# Antibody substitutions against an Actinomadura sulfotransferase family protein

The target is a sulfotransferase family protein from Actinomadura, possibly just one domain of it: MNGLARSGTSTLIKRLLNGLQADFPGWSIARECSGRWVAKRCGWGALYGQSAAELRNRLDRFTGSEDAR

The starting binder is an antibody Fv: VH: QVQLQQSGPELEKPGASVKISCKASGYTSTRAAYNWVKQSHGKSLEWIGLITSSGAFTSYNQKFRGKATLTVDKSSSTAYMDLLSLTSEDSAVYFCARKDRKDDEGEYWGSGTPVTVSS VL: DIELTQSPAIMSASPGEKVTMTCSASSSVEHVHWYQQKSGTSPKRWIYDTSKLASGVPGRFSGSGSGNSYSLTISSVEAEDDATYYCQQADQFPFTFGSGTKVEIK

Predicted starting complex, target first:
Amino acid sequence: MNGLARSGTSTLIKRLLNGLQADFPGWSIARECSGRWVAKRCGWGALYGQSAAELRNRLDRFTGSEDAR
Amino acid sequence: QVQLQQSGPELEKPGASVKISCKASGYTSTRAAYNWVKQSHGKSLEWIGLITSSGAFTSYNQKFRGKATLTVDKSSSTAYMDLLSLTSEDSAVYFCARKDRKDDEGEYWGSGTPVTVSS
Amino acid sequence: DIELTQSPAIMSASPGEKVTMTCSASSSVEHVHWYQQKSGTSPKRWIYDTSKLASGVPGRFSGSGSGNSYSLTISSVEAEDDATYYCQQADQFPFTFGSGTKVEIK
Repeated sequence: MNGLARSGTSTLIKRLLNGLQADFPGWSIARECSGRWVAKRCGWGALYGQSAAELRNRLDRFTGSEDAR
Repeated sequence: QVQLQQSGPELEKPGASVKISCKASGYTSTRAAYNWVKQSHGKSLEWIGLITSSGAFTSYNQKFRGKATLTVDKSSSTAYMDLLSLTSEDSAVYFCARKDRKDDEGEYWGSGTPVTVSS
Repeated sequence: DIELTQSPAIMSASPGEKVTMTCSASSSVEHVHWYQQKSGTSPKRWIYDTSKLASGVPGRFSGSGSGNSYSLTISSVEAEDDATYYCQQADQFPFTFGSGTKVEIK
């Protein structure tokens, strides 16, 4: 079991998490054991996605920073 | 301070629709969200949904999907809730509450809009 | 949906008494928030993030708890505390409120 998850997939997931966390610093970003991506912010609920891209899209729409212009 | 002015009381017949407004004034930003809450006469609070002040994100309580529609007008800092196909069970006071995403402490409530649906 | 159960539904207290009310969540949450509502008015956020007092809230109020069990305490009630107190979770959509604890001051 241990060796199976140590490939480029684990490195890619870590990079995607770090990117999301850097772009949305007020949110706690994680990938659940189920493979579901989650962003939580106290008092603002939780956002979910089946992929990092889907979660990012929801975070972008929720935060609205680019559209607020 | 942010102030929320809600539209006045509504008296409607079953089957009608109503549009409730919630205008924010004072120092406001586009980084906020409006929550809508129903309080039936003398009863607990029910969360209807949330819309961001940009209008780009909504989340509805499934109980109110098809009943309530949330919109915003960014230029006037006004949030709206449309209630469709009214029944007597929709008779309640409807509150809007605005919270800024960068101000964990600040949350402002309107005074409520009573809606009465008569038979 | 996360159901919040408040207890007691109604309580009476004399000025100076300590009162405690509880909020139980059907699933674990990180925080519970409390609102005060006086008759004929809108709710006001009273305690947020379990234990932080909103601006203008008297120091006799406190909140505590974790997981499934939370409480609001008034160390020495005053007449102005006559109100209904609602707990709320905002960890997951839909946000949900408890049914309220009505505090009547004699």

The site spans the target's strands and loops from Lys40 to Tyr48, plus a helix and loop from Arg61 onward. Initially, CDR-H3 and CDR-L3 gather around target Gly43, Trp44 and Gly45, while CDR-H2 rests against Arg61 and Phe62.

All structures and outcomes here come from prediction, and none from a binding experiment. Each design is compared with its parent, the best so far. Binder residues are marked VH or VL and numbered sequentially along each chain; unmarked residues belong to the target.

## VL Ala90 to Leu

With leucine in place of VL Ala90, predicted affinity is lower. The alanine sits against Gly43 and shares a backbone hydrogen bond with Gly45. The variant cannot be placed reliably, but such a close approach may leave little room for leucine.

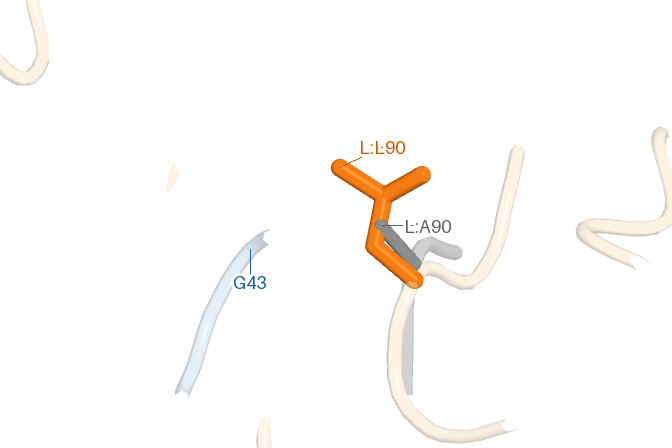
VL Ala90 to Leu near Gly43, with the old side chain gray, the new one orange and target residues blue. Throughout, dashed lines are the polar contacts of just the one model drawn; the text follows the consensus of the predictions, so the two can differ.

## VH Arg31 to Asn, VH Asp100 to Glu, VL Ala90 to Leu

Asparagine in place of VH Arg31, glutamate at VH Asp100 and leucine at VL Ala90 give a large predicted loss, with no dependable pose. In the parent, the arginine has no steady partner and the aspartate only grazes Trp44, so their contacts don't explain the drop beyond leucine alone.

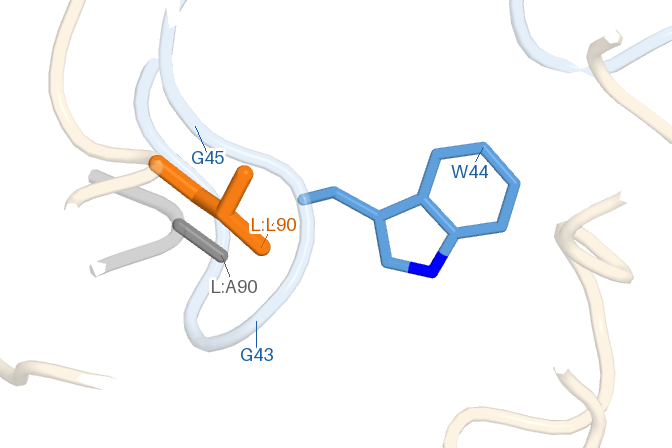
VL Ala90 to Leu beside Gly43, Trp44 and Gly45.

## VL Asp91 to Ser, Phe93 to Pro, Phe95 to Met

Serine in place of VL Asp91, proline at VL Phe93 and methionine at VL Phe95 are predicted to weaken binding sharply. The parent's aspartate bonds to Ala46 backbone to backbone, both phenylalanines cover Gly45, and VL Phe95 also meets Trp44. The new pose is uncertain; losing both rings may be costly.

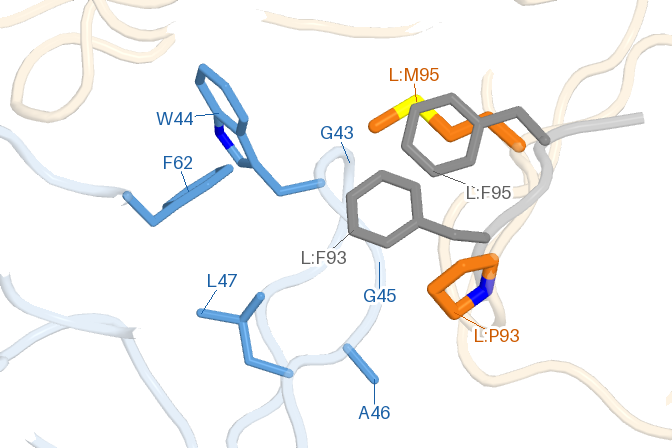
VL Phe95 to Met and Phe93 to Pro around Trp44 and Gly45.

## VH Thr52 to Arg, Phe57 to Ser, Lys102 to Asn

Arginine in place of VH Thr52, serine at VH Phe57 and asparagine at VH Lys102 underperform badly in silico. The threonine touches Phe62, the phenylalanine spans Leu47, Arg61 and Phe62, and the lysine skims Arg41. No convincing pose emerges, though serine could hardly cover what the ring does.

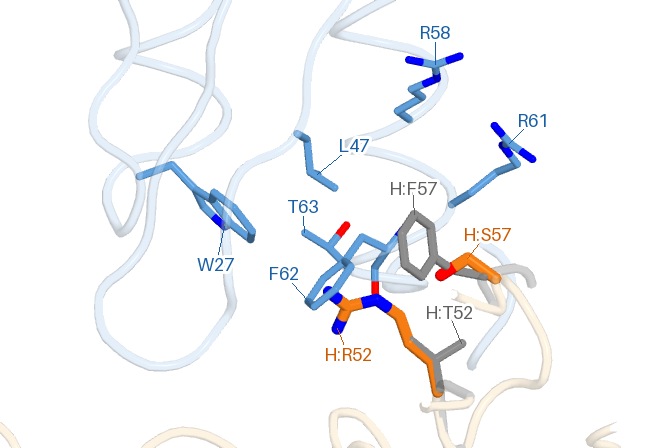
VH Thr52 to Arg and Phe57 to Ser, overlaid on the parent's pose near Leu47, Arg61 and Phe62.

## VL Phe93 to Thr

Threonine in place of VL Phe93 is predicted to destabilize the complex greatly, and its placement is unclear. Glycine leaves its backbone exposed, so the parent's flat ring probably covers Gly45 in a way a short, branched side chain cannot.

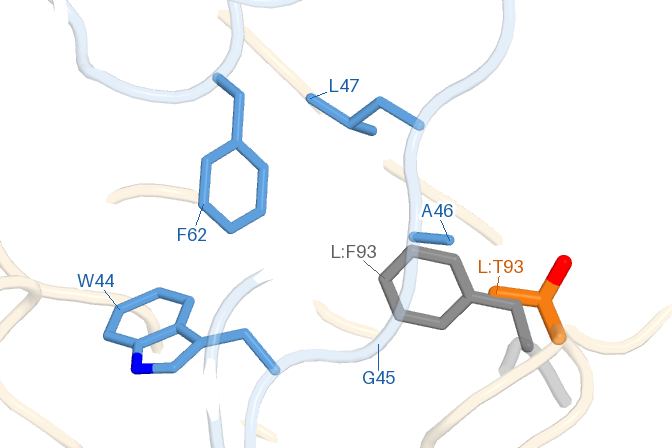
VL Phe93 to Thr near Gly45.

## VH Arg101 to Met

Methionine in place of VH Arg101 brings a large predicted gain and becomes the parent. It keeps the backbone hydrogen bond to Arg41 and the packing against Trp44, Phe62 and Thr63, while giving up arginine's bonds to the Phe62 and Thr63 backbone. An uncharged chain plausibly fits better among aromatic rings and near positive Arg41.

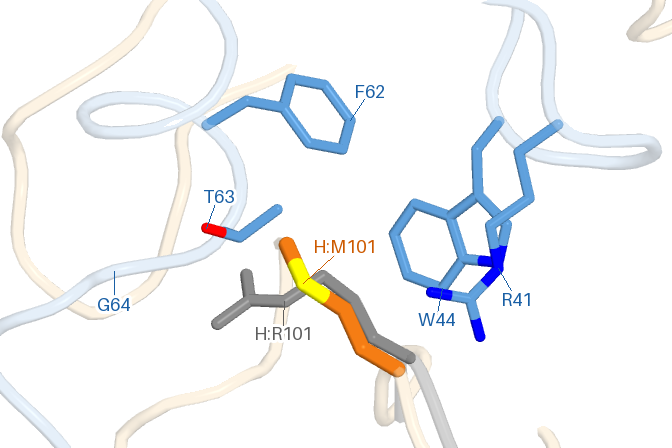
VH Arg101 to Met among Arg41, Trp44, Phe62 and Thr63.

## VH Asp100 to Glu, VH Lys102 to Asp, VL Gln92 to Glu

Predicted affinity is higher with glutamate in place of VH Asp100, aspartate at VH Lys102 and glutamate at VL Gln92, and all three carry forward. Where glutamine only brushed Gly45 and Ala46, VL Glu92 forms a salt bridge with Lys40 and a hydrogen bond to Tyr48. VH Glu100 still grazes Trp44, VH Asp102 has no steady contact, and VH Arg31 now lies near like-charged Arg41. Added negative charge may suit this basic patch, but no substitution is isolated.

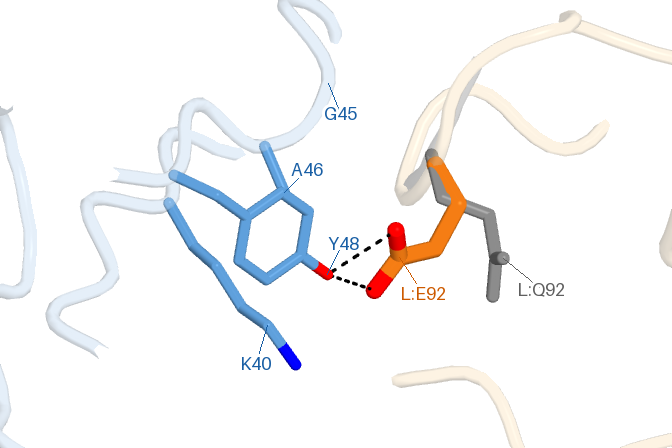
VL Gln92 to Glu with Lys40 and Tyr48.

## VH Phe57 to Pro, VL Ala90 to Gln, VL Asp91 to Gln

Proline in place of VH Phe57, with glutamines at VL Ala90 and VL Asp91, leaves predicted affinity far lower. The glutamines preserve backbone bonds to Gly45 and Ala46, but proline misses Leu47 and VH Ala56 leaves Arg61. Thinner packing may contribute, despite new CDR-H1 contacts with Ser65 and Glu66.

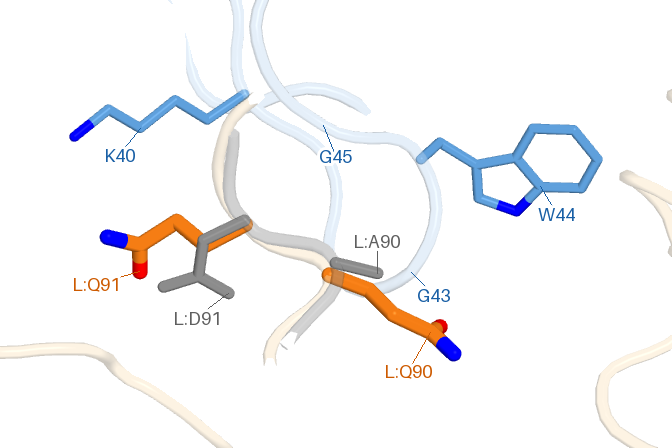
VL Ala90 and Asp91 to Gln near Lys40, Gly43 and Gly45.

## VL Glu92 to Trp

Tryptophan in place of VL Glu92 performs about the same in silico, so glutamate stays. Packing against Lys40, Ala46 and Tyr48 replaces the polar bonds, and VL Glu30 takes over the Lys40 salt bridge. These gains may offset the losses, which include VL Asp91's bond to Ala46.

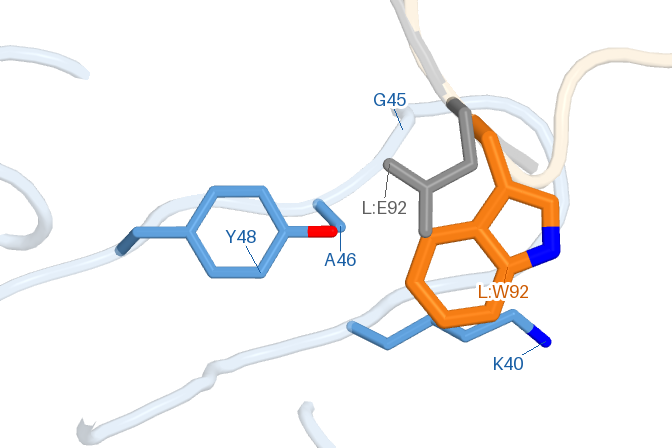
VL Glu92 to Trp against Lys40, Ala46 and Tyr48.

## VH Arg31 to Leu

Leucine in place of VH Arg31 leaves predicted affinity essentially unchanged and is not kept. Arginine bonds to the Thr63 backbone but sits near Arg41; leucine simply leans on Thr63. Losing a bond and relieving repulsion may cancel out.

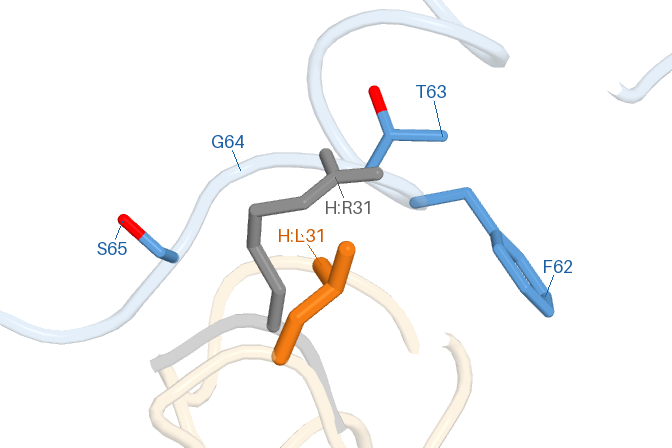
VH Arg31 to Leu beside Thr63.

## VH Ala56 to Val, VL Glu92 to Asp, VL Phe93 to Pro

Valine in place of VH Ala56, aspartate at VL Glu92 and proline at VL Phe93 produce a steep predicted loss. Valine still meets Arg61 and proline Gly45, while the shorter acid keeps Lys40 but loses Tyr48. VH Lys99 and VL Ala90 also lose their hold on Gly43 and Gly45, suggesting a disturbed fit along the central backbone.

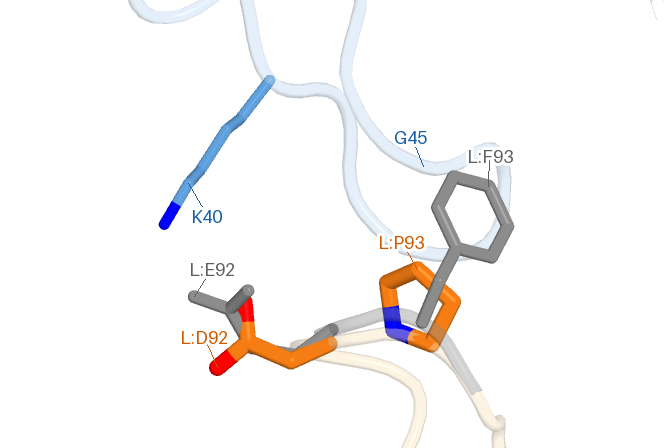
VL Phe93 to Pro and Glu92 to Asp near Lys40 and Gly45, with the parent overlaid on the new pose.

## VH Met101 to Tyr

Tyrosine in place of VH Met101 makes no clear difference to predicted binding, and methionine remains. Tyrosine adds hydrogen bonds to Trp27 and Arg41 and retains Trp44 and Thr63, but loses Phe62. Either large, uncharged side chain seems to serve.

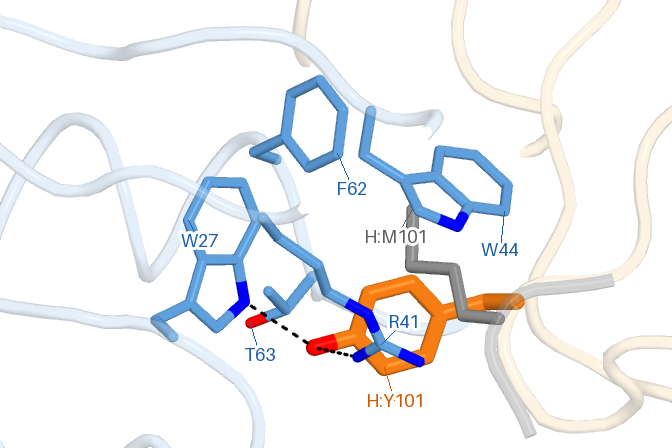
VH Met101 to Tyr among Trp27, Arg41, Trp44 and Thr63.

## VH Phe57 to Trp

With tryptophan in place of VH Phe57, predicted affinity holds level and the parent stands. The larger ring keeps Leu47, Arg61 and Phe62 and adds Arg58. Phenylalanine apparently already covers the surface that matters.

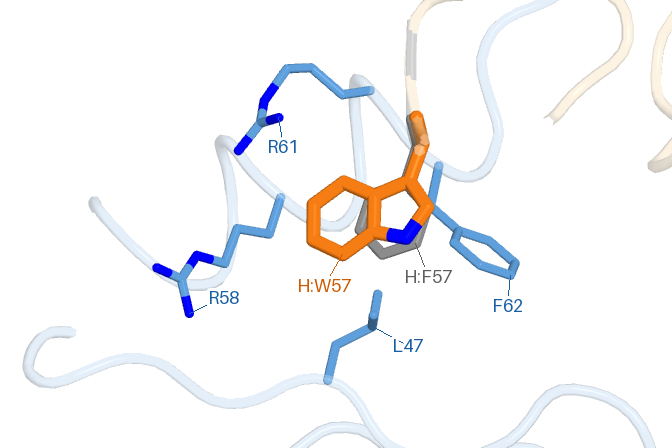
VH Phe57 to Trp against Leu47, Arg58, Arg61 and Phe62.

## VH Ser54 to Asp, VH Phe57 to Trp, VL Phe95 to Gln

Aspartate in place of VH Ser54, tryptophan at VH Phe57 and glutamine at VL Phe95 are predicted to weaken binding severely, leaving no trustworthy pose. Tryptophan alone is neutral, so suspicion falls on the others. The serine only skims Arg61, whereas glutamine removes a ring from Trp44 and Gly45.

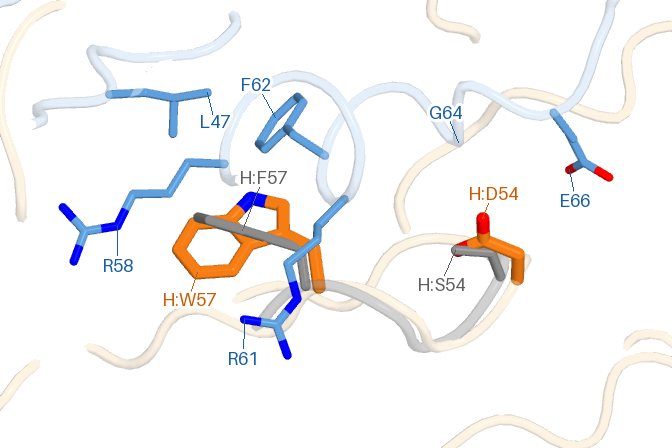
VH Phe57 to Trp and Ser54 to Asp, overlaid on the parent's pose near Arg61, Phe62 and Glu66.

## VH Tyr27 to Asn, VH Leu50 to Ile, VL Asp49 to Glu

Asparagine in place of VH Tyr27, isoleucine at VH Leu50 and glutamate at VL Asp49 outperform the parent in silico, and all are kept. As before, the first has no steady contact, the second grazes Phe62 and the third touches Cys42, so direct contacts don't explain the gain. VH Thr30 and VH Arg31 pick up contacts in the Ser65–Glu66 loop, but similar ones appear in designs that do not improve.

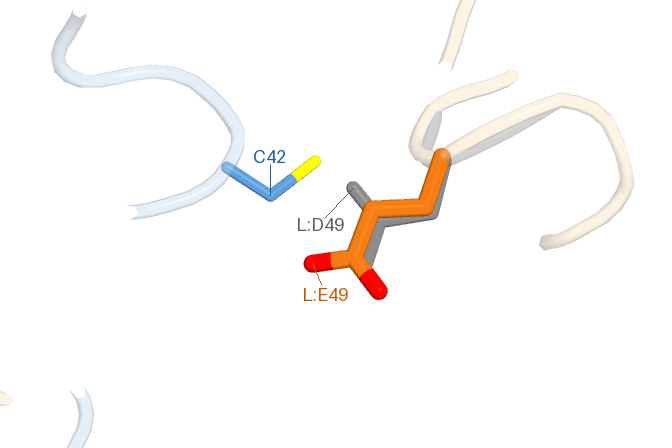
VL Asp49 to Glu beside Cys42.

## VH Arg31 to Gln, VH Thr52 to Tyr, VL Glu92 to Met

Glutamine in place of VH Arg31, tyrosine at VH Thr52 and methionine at VL Glu92 lower predicted affinity dramatically, with the pose unresolved. The parent's residues engage Thr63 and Ser65, Phe62, and Lys40 and Tyr48, respectively. Since the first and last positions each tolerate another substitution, tyrosine crowding Phe62 is a reasonable but unproven explanation.

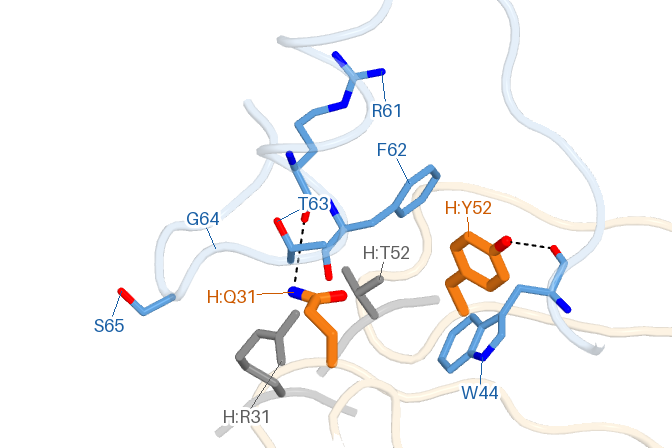
VH Arg31 to Gln and Thr52 to Tyr near Phe62, Thr63 and Ser65.

## VH Thr30 to Asn, VH Thr52 to His, VL Ala90 to Met

Asparagine in place of VH Thr30, histidine at VH Thr52 and methionine at VL Ala90 are predicted to destabilize the complex. Asparagine trades a hydrogen bond to Ser65 for one to Asp67, histidine adds bonds to the Phe62 and Gly64 backbone, and methionine keeps alanine's contacts. VL Phe93, however, moves from Gly45 to Phe62, hinting that the added bulk shifts the fit.

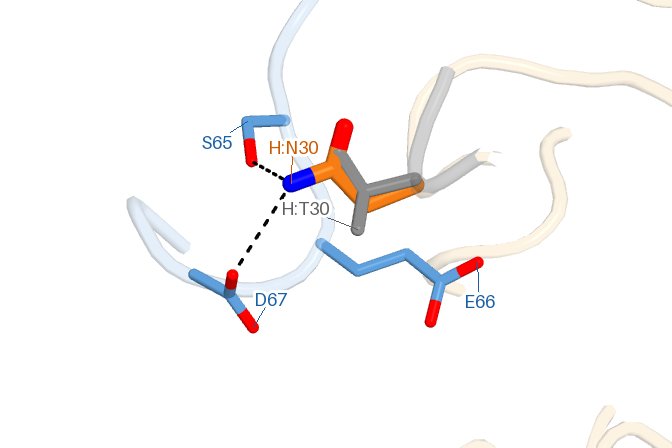
VH Thr30 to Asn beside Ser65, Glu66 and Asp67.

## VH Met101 to Ala, VL Asp91 to Trp, VL Glu92 to Tyr

Alanine in place of VH Met101, tryptophan at VL Asp91 and tyrosine at VL Glu92 cause a large predicted loss. Alanine keeps Arg41 and Trp44 but cannot reach Phe62. Tryptophan adds packing on Lys40, Arg41 and Cys42, while tyrosine hydrogen-bonds to Lys40 and loses Tyr48. The extra surface may not repay an underfilled pocket and two acids removed from a basic patch.

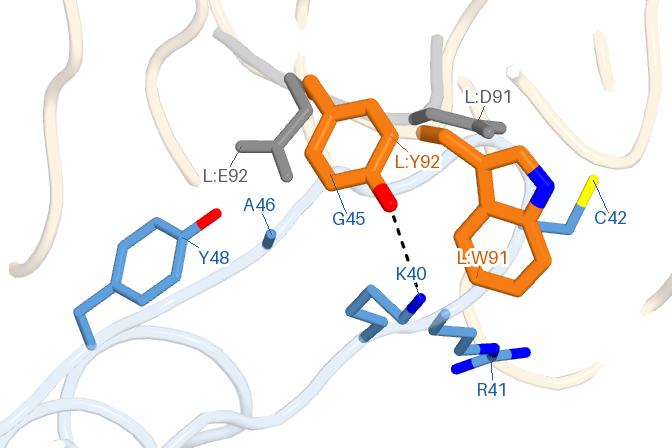
VL Glu92 to Tyr and Asp91 to Trp near Lys40, Arg41 and Cys42.

## What this target wants

The best design carries VH Asn27, Ile50, Glu100, Met101 and Asp102, plus VL Glu49 and Glu92: VH: QVQLQQSGPELEKPGASVKISCKASGNTSTRAAYNWVKQSHGKSLEWIGIITSSGAFTSYNQKFRGKATLTVDKSSSTAYMDLLSLTSEDSAVYFCARKEMDDDEGEYWGSGTPVTVSS VL: DIELTQSPAIMSASPGEKVTMTCSASSSVEHVHWYQQKSGTSPKRWIYETSKLASGVPGRFSGSGSGNSYSLTISSVEAEDDATYYCQQADEFPFTFGSGTKVEIK

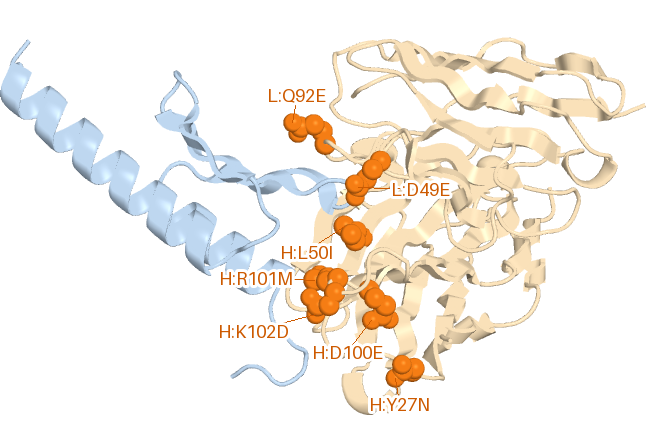
The final complex, with the target pale blue, the binder pale orange and substituted side chains as orange spheres.

Its predicted affinity is far higher than the starting design's, and its interface is modelled with confidence.

The predictions favor a large, uncharged side chain at VH 101, methionine or tyrosine, against Trp44, and an aromatic ring at VH 57 across Leu47, Arg61 and Phe62. They favor phenylalanines at VL 93 and VL 95 over Gly45 and Trp44, although VL 95 is only changed in combinations. VL 92 can meet Lys40 and Tyr48 with glutamate or tryptophan. Backbone bonds from VL Ala90 and VL Asp91 hold the central strand, VH Lys99 bonds to Gly43, and VH Thr30 and VH Ser53 reach Glu66.

They argue against arginine at VH 101, bulk at VL 90 and loss of the VL 93 ring. Larger residues at VH 52 also look risky, though none is tested alone. Extra contacts by themselves are no guarantee of higher predicted affinity.